Designing a minibinder against a bacterial lipocalin-like protein

The surface that this binder covers on its target, a bacterial lipocalin-like domain-containing protein, is made mostly of strands and the loops between them. The strands offer many aromatic side chains, while the loops mix hydrophobic, polar and charged ones. The binder is a helical miniprotein of 73 residues. All structures and binding effects described here are computed predictions, and none has been measured.

Target sequence: MNFKNAIIGLVTFLFISCENSNNNPLVGAWELEGSSWNGEKMELLEPRMVKVFTDKYVIFNYYESNLVENDTLLAAAYGEYTFINGTLNEVIKNHTRSENIGNEYSIDVEMDSDGKKYTQTVKFNDEFTLVETWKRIE

Starting binder sequence: SKYSPEFEKFILEAAAKAKKKVTKDSTPEEIREAILEVIREMLGKETVKQAGGGFKYFKEIMIKLSYDEIINN

In the starting model, the binder's first three helices lie against a patch formed by target Trp37, Phe124 and Phe128, and its fourth helix reaches target residues including Leu45, Phe60, Tyr62 and Leu130. Each round makes one change to the incumbent, the best design so far, and compares the result with it.

Round 1 makes the change F10K in the first helix, and predicted affinity is far lower. Binder Phe10 rests against target Phe128, whereas the lysine variant cannot be placed on the target with confidence. A flexible, charged side chain is probably a poor substitute for a ring beside this aromatic patch. Phe10 stays.

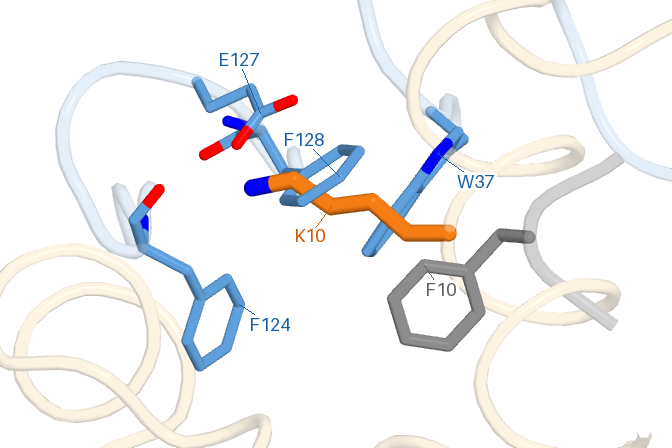
F10K is laid onto the earlier design's pose, with the old side chain in gray, the new one in orange, and target Trp37, Phe124, Glu127 and Phe128 in blue. These views use one predicted model apiece and draw its polar contacts as dashes; the discussion ignores those that don't recur across predictions.

In round 2, P5K at the start of the first helix leaves predicted affinity about the same. The proline has no consistent partner on the target, and the lysine only grazes target Glu40. Opposite charges that meet so loosely seem to add little, and the incumbent is kept.

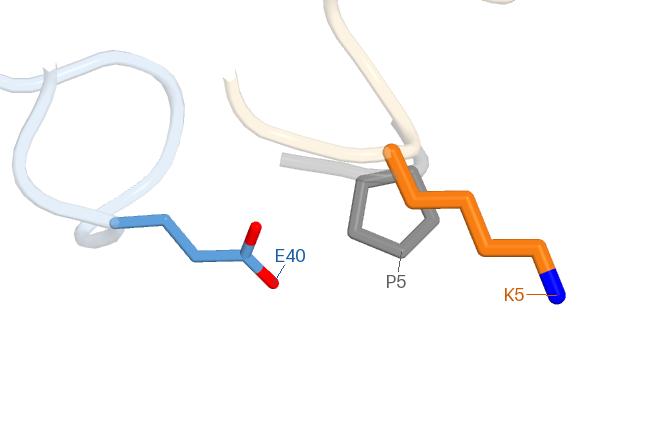
P5K is shown beside target Glu40.

Round 3 tries L43M in the second helix, and the variant is predicted to bind worse. Both side chains lie against target Trp37, Phe124 and Phe128, and both residues form a backbone hydrogen bond to target Asn125, so the contacts do not explain the loss. Possibly the branched leucine fits more snugly than the more flexible methionine. Leu43 is retained.

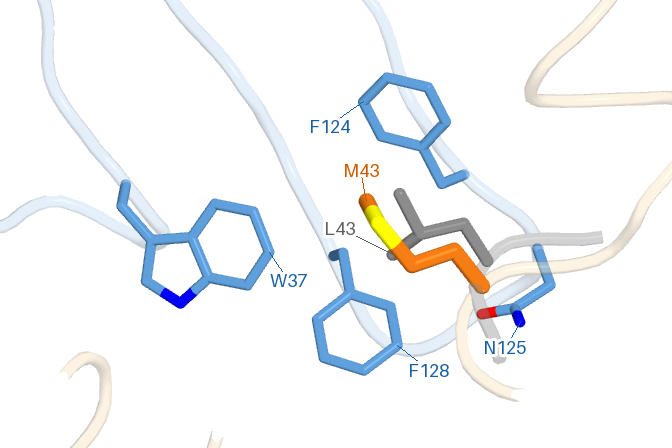
L43M is shown with target Trp37, Phe124, Asn125 and Phe128.

With G44S, in round 4, predicted affinity is much lower. Binder Gly44 sits in the loop between the second and third helices and only brushes target Asn125, yet the serine variant has no reliable bound model. Glycine allows backbone angles and close approaches that are difficult for other residues, and this turn may depend on either. The change is discarded.

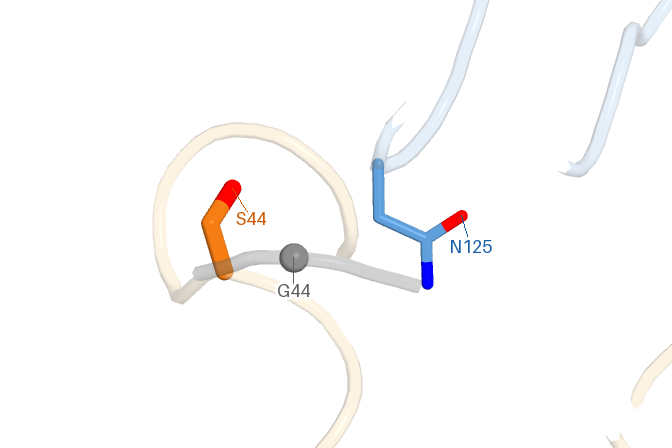
G44S is shown next to target Asn125.

Round 5 introduces M42E in the binder's second helix, and the design is predicted to bind far worse. Binder Met42 hydrogen-bonds to target Asn125 through its backbone, which glutamate could also do in principle, but the variant's placement is uncertain. That contact alone does not account for the result. A charge here might disturb the binder's own packing, and the methionine stays.

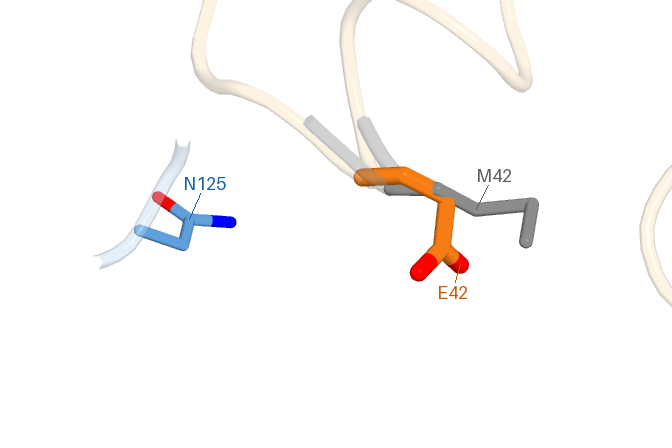
M42E is laid onto the earlier design's pose, near target Asn125.

F7K, the first-helix change of round 6, is predicted to bind about as well as the incumbent. Binder Phe7 lies against target Trp37 and Met42, while the lysine only skims target Glu40 and Met42. Some other packing is lost too, but binder Phe10 now meets target Trp37 and binder Ile61 meets target Met42, which may compensate. The change is not carried forward.

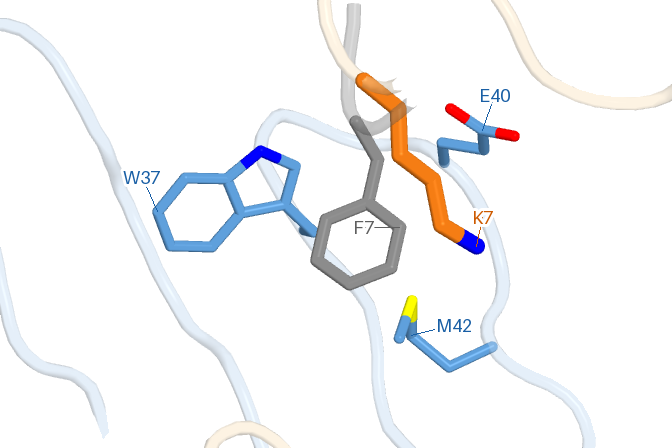
F7K is shown with target Trp37, Glu40 and Met42.

Round 7 places R32W in the second helix, and predicted affinity is far lower. Binder Arg32 leans on target Leu67 and lies near the like charge of target Arg97. Tryptophan would remove that repulsion, but no dependable complex emerges. The broad, rigid ring may not fit where a slender arginine does, and Arg32 remains.

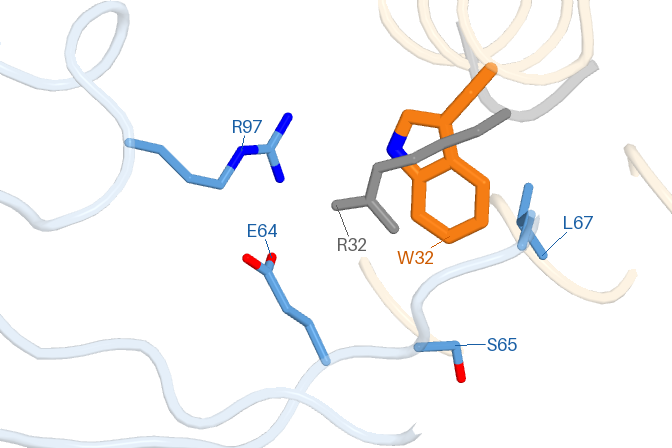
R32W is shown with target Glu64, Ser65, Leu67 and Arg97.

In round 8, G54N in the fourth helix is predicted to bind worse. Binder Gly54 lightly touches target Gln120 and Glu132, both on strands, and the asparagine variant cannot be positioned reliably. A likely reading is that the helix passes too close to the strands to leave room for this side chain. The incumbent stands.

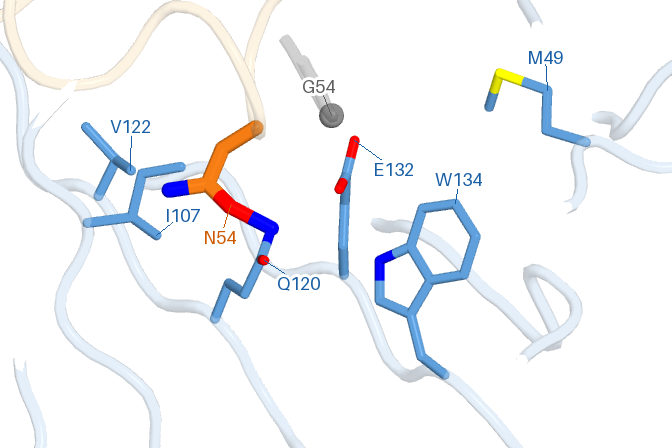
G54N is shown among target residues including Gln120, Val122, Glu132 and Trp134.

Round 9 makes E6S in the first helix, and the variant is predicted to bind better. Binder Glu6 touches and hydrogen-bonds to target Asn38. Serine instead bonds to the backbone of target Trp37 and, through both its side chain and its backbone, to target Glu40. Binder Lys2 also gains a backbone-to-backbone hydrogen bond with target Glu43, although the salt bridge from binder Glu29 to target Arg97 is lost. A short, neutral side chain plausibly lets this end of the binder settle against an acidic loop. The E6S design becomes the incumbent.

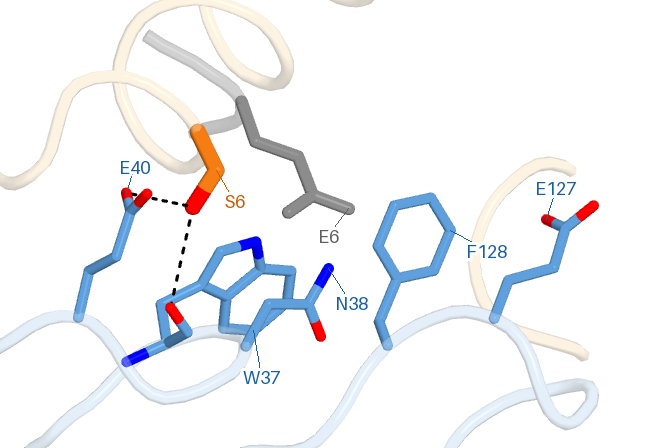
E6S is shown with target residues including Trp37, Asn38 and Glu40.

Predicted affinity is far lower after A51M, the third-helix change of round 10. Binder Ala51 sets its methyl group against target Val122 and Phe124, and with methionine there is no trustworthy bound arrangement. The space is probably too shallow for a long side chain, even a hydrophobic one, and alanine is kept.

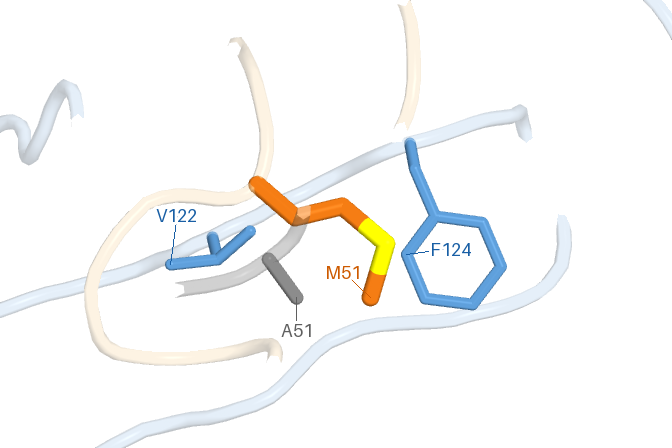
A51M is shown beside target Val122 and Phe124.

Round 11 tries A51E at the same position, and it is predicted to bind worse than the incumbent. Glutamate gives up the contacts with target Val122 and Phe124 and merely grazes target Tyr105, while binder Val48 loses target Phe124. Both a polar and a nonpolar replacement fall short, which suggests that small size matters here. Ala51 stays.

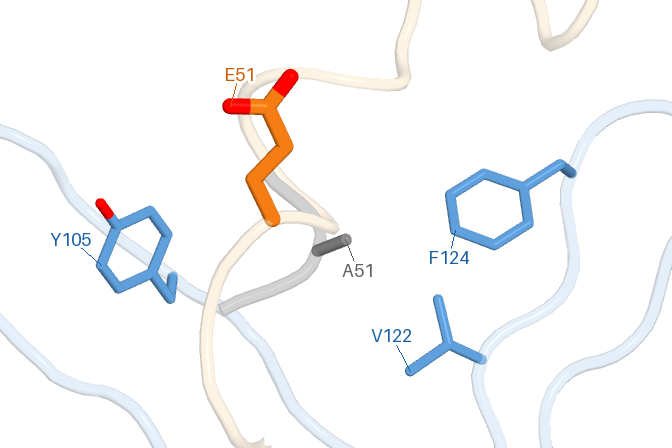
A51E is shown with target Tyr105, Val122 and Phe124.

In round 12, S4Y in the binder's opening loop gives lower predicted affinity. Binder Ser4 both touches and hydrogen-bonds to target Glu40. Tyrosine lies along target Glu40 and Lys41 without that bond, and the backbone pairing of binder Lys2 with target Glu43 disappears. The added bulk seems to cost more in hydrogen bonds than it returns in packing, so the serine remains.

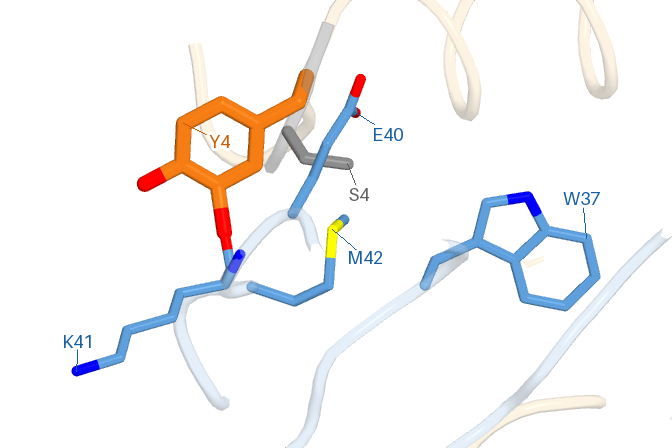
S4Y is shown with target Trp37, Glu40, Lys41 and Met42.

Round 13 brings M62F to the fourth helix, and the design is predicted to bind worse. Binder Met62 reaches target Trp37, but phenylalanine makes no lasting contact with the target. Nearby, binder Phe58 trades target Leu32 and Glu132 for Trp37. A stiff ring may be unable to follow the path that methionine takes, and the change is dropped.

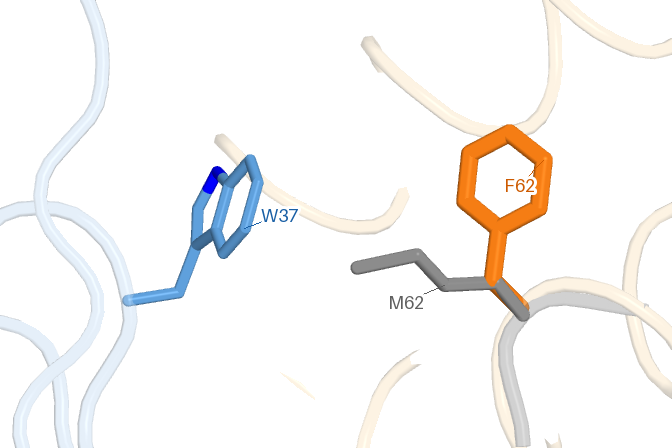
M62F is shown near target Trp37.

E60D, in round 14, leaves predicted affinity essentially unchanged. In the fourth helix, binder Glu60 lies against target Tyr62 and the like-charged Glu64. The shorter aspartate gives up Tyr62, still touches Glu64, and hydrogen-bonds to both the backbone and the side chain of target Ser65. Gains and losses appear to cancel, and the incumbent keeps its glutamate.

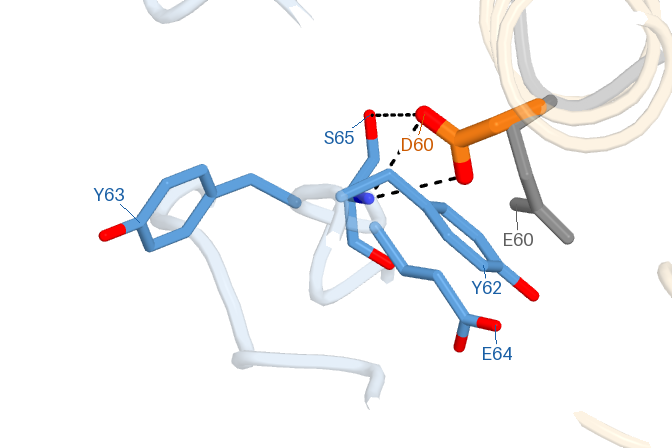
E60D is shown with target Tyr62, Tyr63, Glu64 and Ser65.

Round 15 makes K56F in the fourth helix, and predicted affinity is higher. In the incumbent, binder Lys56 touches target Tyr62 and Tyr105. Phenylalanine keeps both and adds target Phe60, His95 and Asn100. This site is lined largely with rings, so an aromatic side chain probably fills it better and avoids the cost of partly burying a charge. The salt bridge between binder Glu29 and target Arg97 also returns, though binder Glu33 comes near the like charge of target Glu99. K56F joins E6S in the incumbent.

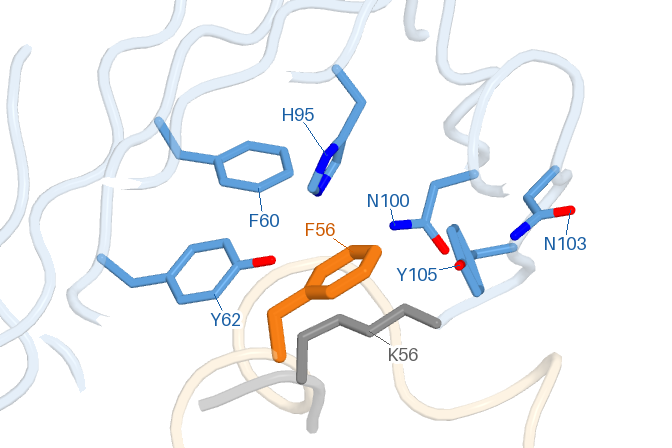
K56F is shown among target Phe60, Tyr62, His95, Asn100, Asn103 and Tyr105.

In round 16, the loop change G44P is predicted to bind far worse. Proline brushes target Asn125 just as glycine does, but contacts are lost elsewhere: binder Leu43 leaves target Trp37, binder Phe55 leaves target Leu130, and binder Ser6 loses its backbone bond to target Glu40. Together with G44S, this suggests that the turn needs glycine to position the helices around it. Gly44 is kept.

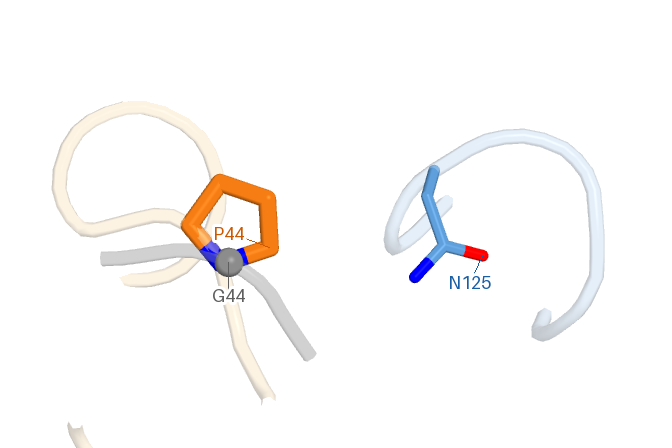
G44P is shown next to target Asn125.

Round 17 tries P5A in the first helix, with little effect on predicted affinity. Where proline only skims target Glu40, alanine has a free backbone amide and forms a hydrogen bond to it. Binder Ser6, however, loses its own bonds to that glutamate, so the interaction seems simply to move along by one residue. The incumbent is unchanged.

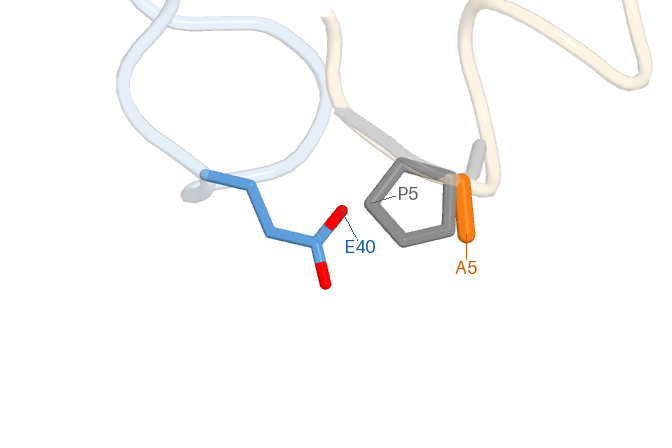
P5A is shown beside target Glu40.

With V48M in the third helix, round 18 yields a design predicted to bind better. Valine and methionine both rest on target Phe124, and the new contact is next door, where binder Thr47 hydrogen-bonds to the backbone of target Asn125. The longer, unbranched methionine may adapt better to the ring, and it generally suits a helix better than valine does, though neither explanation is established. V48M is carried forward with E6S and K56F.

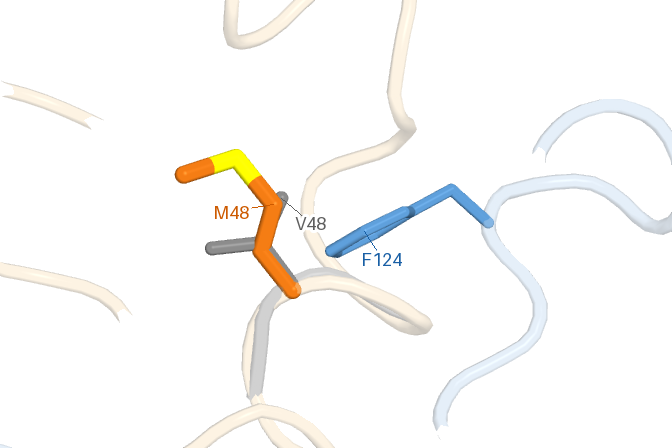
V48M is shown against target Phe124.

Round 19 makes T47N in the third helix, and predicted affinity is lower. Both residues touch target Phe124, but asparagine bonds to the side chain of target Asn125, where threonine bonds to its backbone. Binder Leu43 gains a backbone bond to that same residue, while binder Ala51 loses target Phe124. The new bonds may hold the helix in a less favorable position, and Thr47 stays.

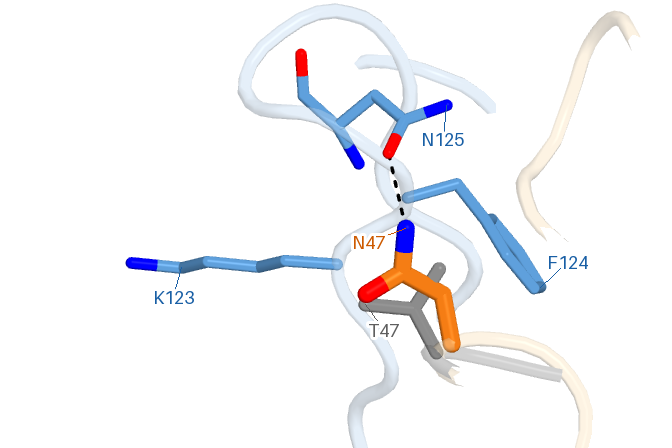
T47N is shown with target Lys123, Phe124 and Asn125.

The best design overall carries E6S, V48M and K56F. It is predicted to bind far better than the starting design, and its interface is modelled with confidence.

Final binder sequence: SKYSPSFEKFILEAAAKAKKKVTKDSTPEEIREAILEVIREMLGKETMKQAGGGFFYFKEIMIKLSYDEIINN

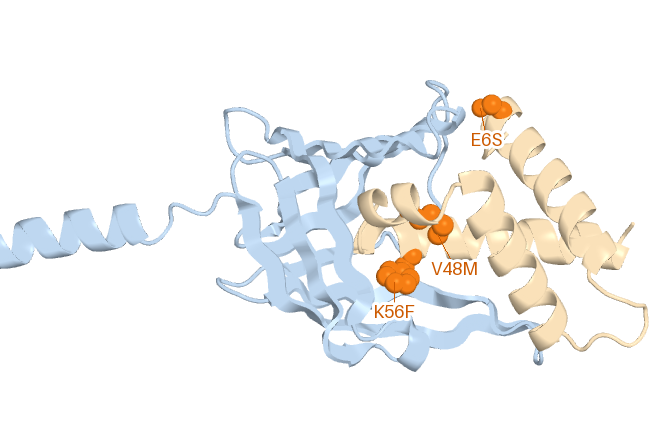
The whole final complex is shown with the target in pale blue, the binder in pale orange, and the side chains that differ from the start as orange spheres.

The predictions favor a binder that covers the target's aromatic surfaces with hydrophobic side chains of matching size. The patch of target Trp37, Phe124 and Phe128 is served by binder Phe10, Leu43, Met48 and Met62, with a small alanine at position 51 and a threonine at 47 that also bonds to the target backbone. The site around target Phe60, Tyr62, His95 and Tyr105 prefers phenylalanine to lysine at binder position 56. Binder Phe55, Tyr57 and Phe58 also pack broadly in the model, although no round tests them. Along the acidic loop holding target Glu40 and Glu43, the predictions favor small, neutral hydrogen-bonding residues, namely serines at binder positions 4 and 6.

Binder positions 5, 7 and 60 tolerate the replacements tried, without predicted gain. Elsewhere, the predictions favor keeping glycine at binder positions 44 and 54 and arginine over tryptophan at 32, and avoiding lysine at 10, glutamate at 42, added bulk at 4 or 51, and even the modest-looking exchanges L43M, T47N and M62F.